# Nanobody replacements against a bacterial DUF4258 protein

The starting design was a nanobody (VHH) of 119 residues, modelled against a bacterial DUF4258 domain-containing protein.

Target sequence: MFLNDYEFTAHAIDVIRERKISESWISDALNNPDWNTVEEDGNLHYFKNIAENNGRVLHVVVNHNAYPKRIVTVYFDRKYKTIKRVKSEE

Starting nanobody: QVKLQESGGGLVQPGESLTLSCAVSVRLRPFNALGWYRQAPGKQREMVASIFGISRTDYLDSVKGRFTVSRDNTKNTVKLQMNSLKPEDTAIYYCNAFLIRRNTSEDYWGQGTQVTVSS

Residues are numbered sequentially along each chain, without an antibody numbering scheme. All structures and outcomes here were predicted by a model, and none was checked by experiment.

The nanobody met the target mainly through CDR3. Its F98 rested on target helix residues I13, I16 and R17, while its I100 lay against target F8, I16, S22 and E23. The backbone of binder R101 and R102 hydrogen-bonded to the target's S22 to S24 stretch, and binder S105 bonded to the backbone of target I16 and I21. Target R17 formed a salt bridge with binder D107 and a hydrogen bond with framework residue Y37. In CDR2, F52 touched target A10 and I13, and R56 paired with target E7 while lying against the like-charged target R70.

Each mutant was made from, and compared with, the best design so far, called the template. The starting design was the first template.

1. R101Y gave a poorer predicted binder and was dropped. In the template, this CDR3 arginine made a main-chain hydrogen bond with target E23. Tyrosine could in principle make the same bond, but the mutant could not be placed reliably on the target, so the contacts did not explain the loss.

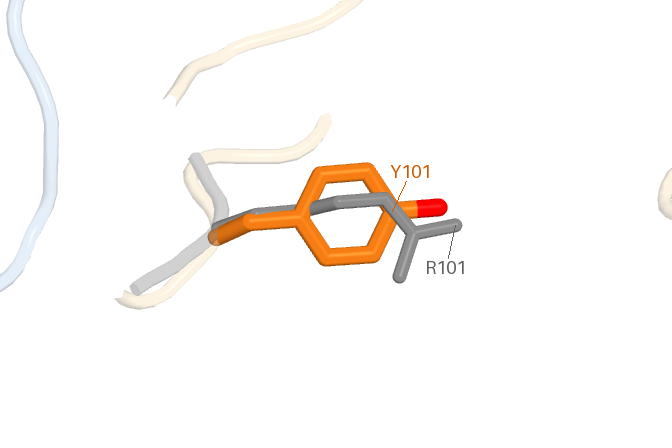
The R101Y site, with no target residue near enough to draw; close-ups show the old side chain in gray, the new one in orange and any target residues in blue. The close-ups each come from a single predicted structure, whose polar contacts are dashed; only those that persist from model to model count as bonds in the text.

2. S105A was strongly disfavored by the calculation, and the template stood. The CDR3 serine had hydrogen-bonded to the backbone of target I16 and I21, and with alanine the model found no convincing arrangement of the complex. Alanine is serine without its hydroxyl, which suggested that this small polar group helped anchor the loop.

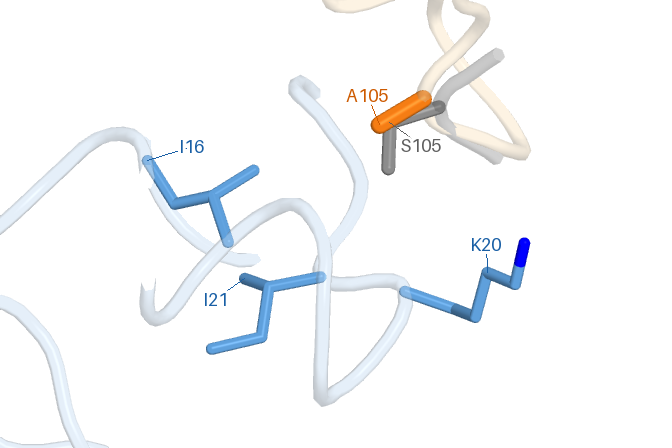
S105A beside target I16, K20 and I21.

3. I54L left the nanobody about as likely to bind, by the model, and was not kept. Neither isoleucine nor leucine made a consistent target contact from this CDR2 position, which probably explained the indifference. Nearby, binder R56 stopped packing against target E7, at no evident cost.

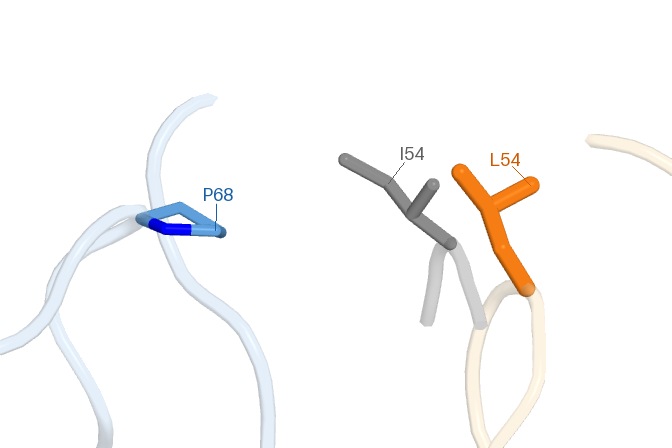
I54L shown with target P68.

4. D58V was neither favored nor disfavored by the calculation, so aspartate stayed. Both side chains only grazed target A10 from CDR2, and the packing of binder R56 against target E7 was again lost. Exchanging a charge for a hydrophobic group apparently mattered little at this edge of the interface.

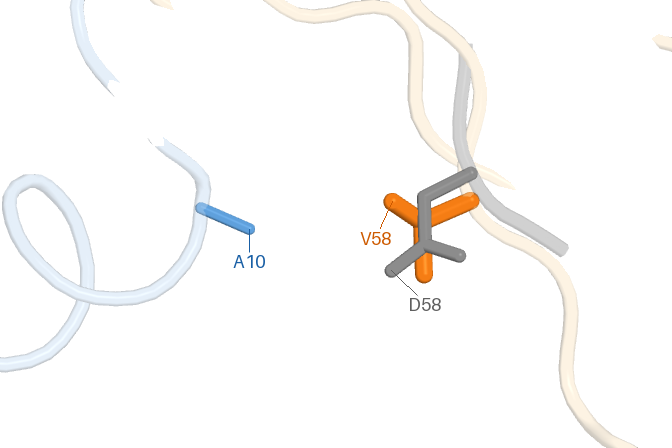
D58V beside target A10.

5. With S105W, the nanobody was less likely to bind, by the model, and serine was retained. The template's hydrogen bonds to the backbone of target I16 and I21 gave way to an uncertain placement of the whole binder. Tryptophan can donate a hydrogen bond, but its bulky ring probably could not reproduce the geometry of a short hydroxyl, which alanine had also lacked.

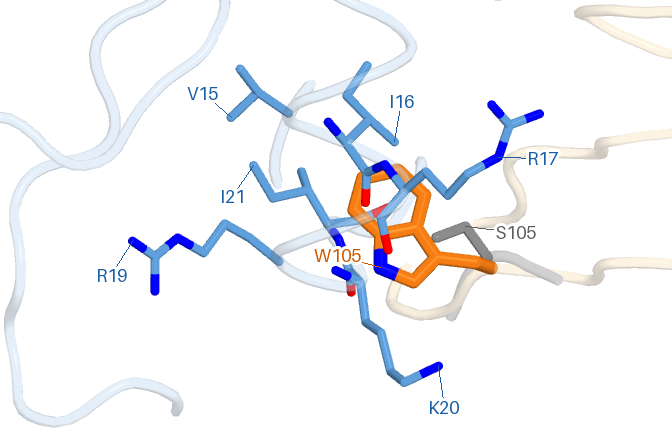
S105W laid onto the template's pose, among target V15, I16, R17, R19, K20 and I21.

6. I100F produced a much poorer predicted binder and was discarded. The CDR3 isoleucine had nestled among target F8, I16, S22 and E23, whereas the mutant had no dependable binding position. Both residues are hydrophobic, so the likely problem was shape: a broad, rigid ring may not have fitted where a compact branched chain did.

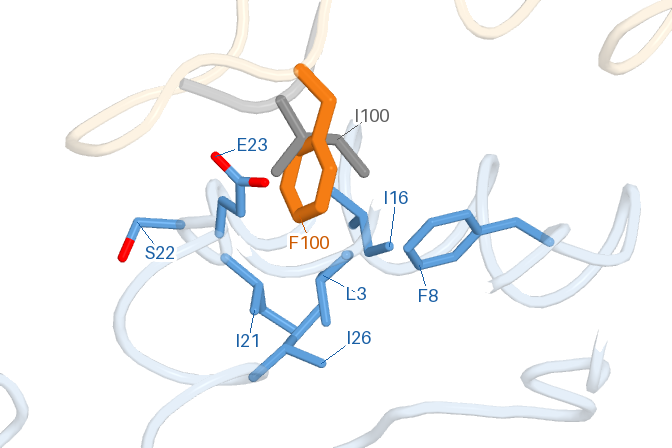
I100F with target L3, F8, I16, I21, S22, E23 and I26.

7. F31Y gave a better predicted binder, which became the template. Phenylalanine at this CDR1 position had made no lasting contact, but tyrosine lay against target L3 and F8 and hydrogen-bonded to target E23. The added hydroxyl plausibly tethered the ring beside those hydrophobic residues. Elsewhere, binder Y37 lost its bond to target R17 and binder I100 lost its contact with target F8, but the gains appeared to outweigh these losses.

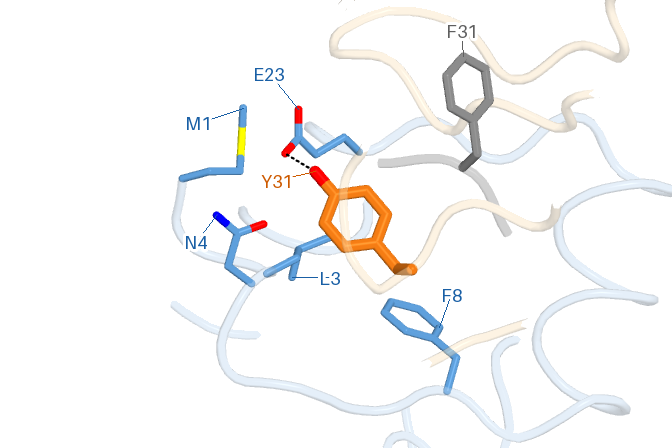
F31Y, with the earlier binder laid onto the new pose, near target M1, L3, N4, F8 and E23.

8. F98W made binding far less likely, by the model, and the F31Y template was kept. Phenylalanine had covered target I13, I16 and R17, while the tryptophan mutant yielded no trustworthy complex. The larger double ring may have been too much for the space between CDR3 and the target helix.

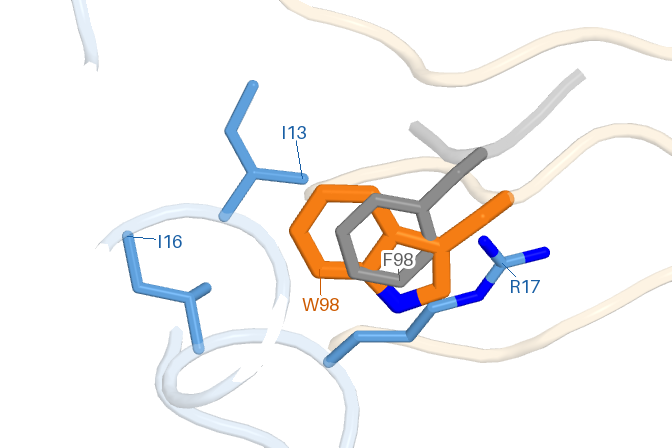
F98W with target I13, I16 and R17.

9. R56L was an about equally good predicted binder and was not carried forward. The CDR2 arginine had formed a salt bridge with target E7 but also sat near the positive charge of target R70. Leucine simply rested against E7. Removing an attraction and a repulsion together may have left the balance unchanged.

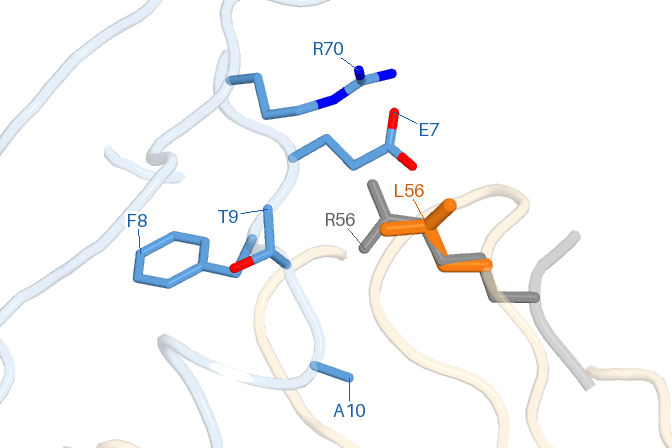
R56L near target E7, F8, T9, A10 and R70.

10. The calculation favored F52L, and it joined F31Y in the template. Although this CDR2 phenylalanine had packed against the target in the starting design, in the F31Y template it only brushed target F8, T9 and I13. Leucine settled onto target A10 and I13. Its smaller, more flexible side chain seemed to suit that hydrophobic patch of helix better than a flat ring.

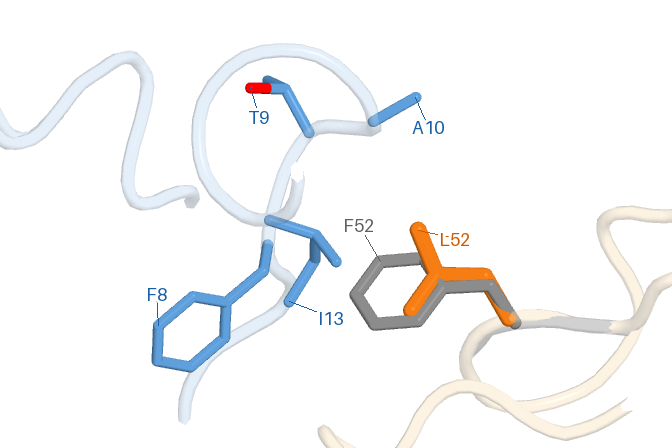
F52L beside target F8, T9, A10 and I13.

11. F98V was a far poorer predicted binder, so phenylalanine remained. The ring had spanned target I13, I16 and R17, and with valine the model could not settle on a binding arrangement. Valine was probably too short to cover that surface. Taken with the tryptophan mutant, this pointed to a requirement for size and shape as well as hydrophobicity.

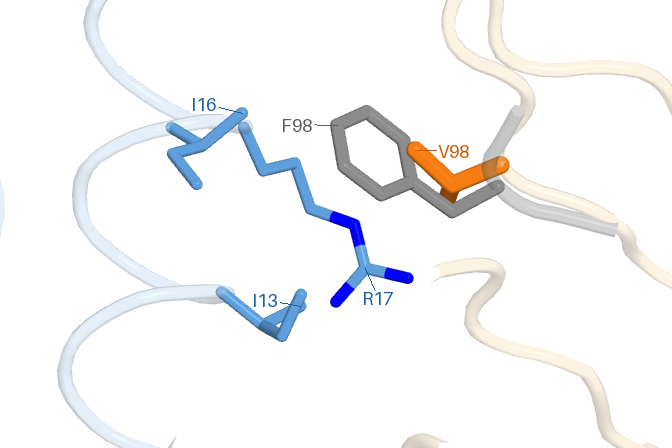
F98V laid onto the template's pose, with target I13, I16 and R17.

12. D58N made binding neither more nor less likely, by the model, and the template was unchanged. Neither aspartate nor its neutral counterpart, asparagine, held a regular contact with the target. As with valine earlier, the charge at this CDR2 position appeared dispensable.

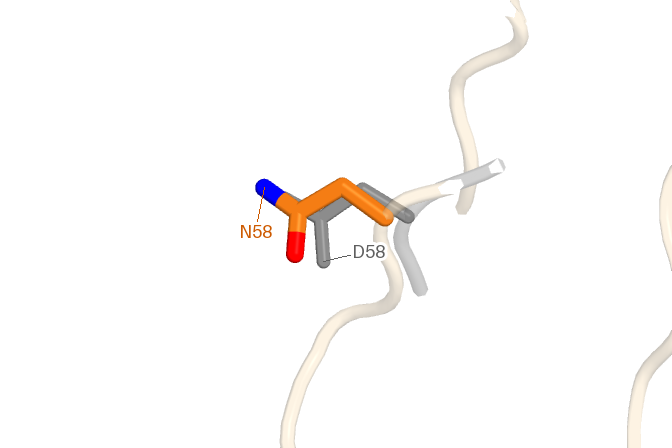
The D58N site, with no target residue close enough to be drawn.

13. R102S came out about level with the template in the calculation and was not adopted. Serine preserved the hydrogen bonds from this part of the CDR3 backbone to target S22 and S24, presumably because they did not need the arginine side chain. Elsewhere, binder Y31 gained packing against target E23, while binder I100 lost its packing against target S22.

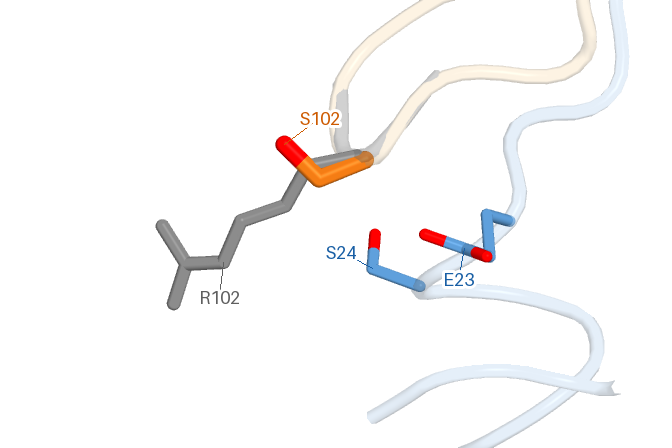
R102S beside target E23 and S24.

14. S105A, now made in the F31Y+F52L template, was disfavored by the calculation and set aside. The penalty was smaller than in the starting design, and this time the complex could be modelled. Alanine touched target K20 but lacked serine's hydrogen bonds to the backbone of target I16 and I21, and binder D107 no longer packed against target R17. A small nonpolar contact was apparently no substitute for the hydroxyl.

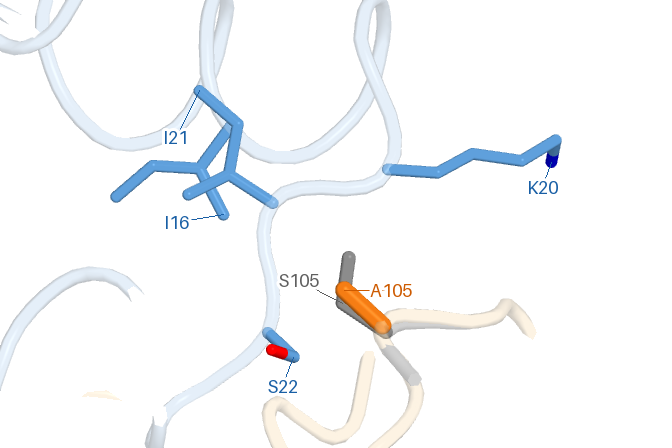
S105A with target I16, K20, I21 and S22.

15. P30A left the nanobody less likely to bind, by the model, and proline was kept. The CDR1 proline had leaned on target N4, whereas alanine made no persistent contact, and neighboring binder Y31 lost its own contact with N4. Proline restricts the backbone, so it may have both supplied a packing surface and helped position the tyrosine.

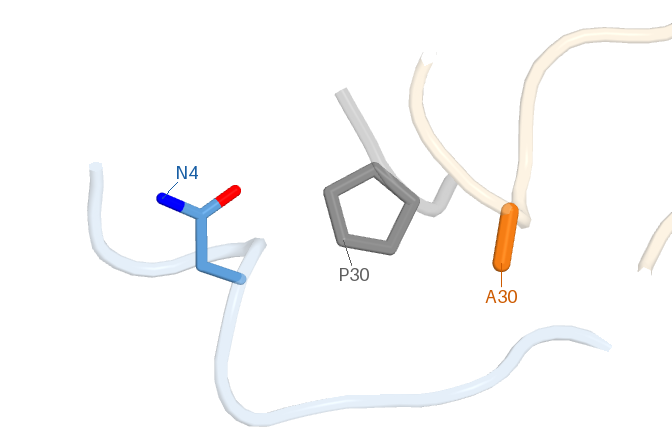
P30A beside target N4.

16. F98E was heavily disfavored by the calculation, leaving the template as it was. Phenylalanine had lain across target I13, I16 and R17, and no reliable complex emerged with glutamate. Although glutamate can pair with arginine, here it would probably have put a charge against the target's isoleucines while giving up the ring's broad nonpolar face.

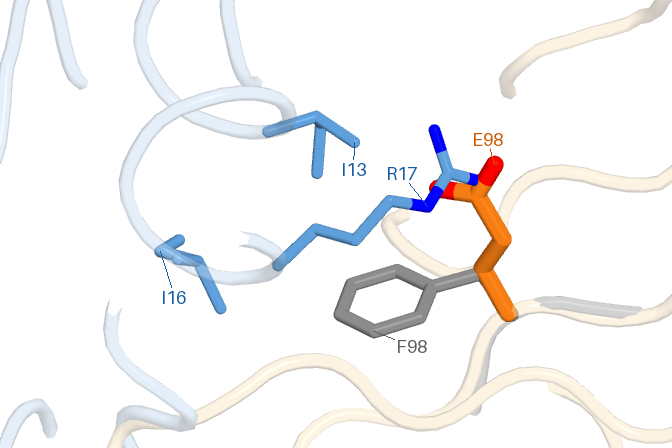
F98E laid onto the template's pose, with target I13, I16 and R17.

The best design overall was F31Y+F52L. It was a far better predicted binder than the starting nanobody, although confidence in its modelled interface was only moderate.

Final nanobody: QVKLQESGGGLVQPGESLTLSCAVSVRLRPYNALGWYRQAPGKQREMVASILGISRTDYLDSVKGRFTVSRDNTKNTVKLQMNSLKPEDTAIYYCNAFLIRRNTSEDYWGQGTQVTVSS

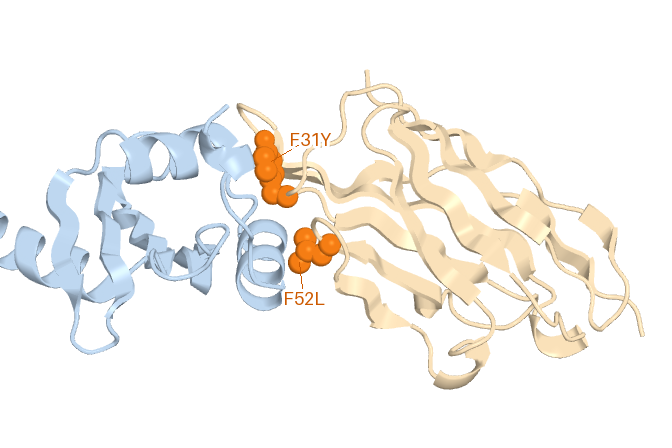
The whole final complex, with the target in pale blue, the binder in pale orange and the replaced side chains, Y31 and L52, as orange spheres.

For this target, the predictions favored closely fitted hydrophobic side chains along the helix bearing A10, I13, I16 and R17. On the binder, that meant leucine at 52, phenylalanine at 98 and isoleucine at 100. In CDR1 they favored proline at 30, against target N4, and tyrosine at 31, with its ring on target L3, N4 and F8 and a hydrogen bond to target E23. In CDR3 they favored serine at 105, whose hydroxyl could reach the target's backbone.

The final model also retained the salt bridge from binder D107 to target R17, though D107 was never replaced, and the backbone bonds from binder R101 and R102 to target S22 through S24. Arginine was preferred to tyrosine at 101, while binder positions 54, 56, 58 and 102 tolerated the replacements tried without gaining from them. The predictions argued against a larger, smaller or charged residue at 98, an aromatic ring at 100, and the loss of either the serine at 105 or the proline at 30.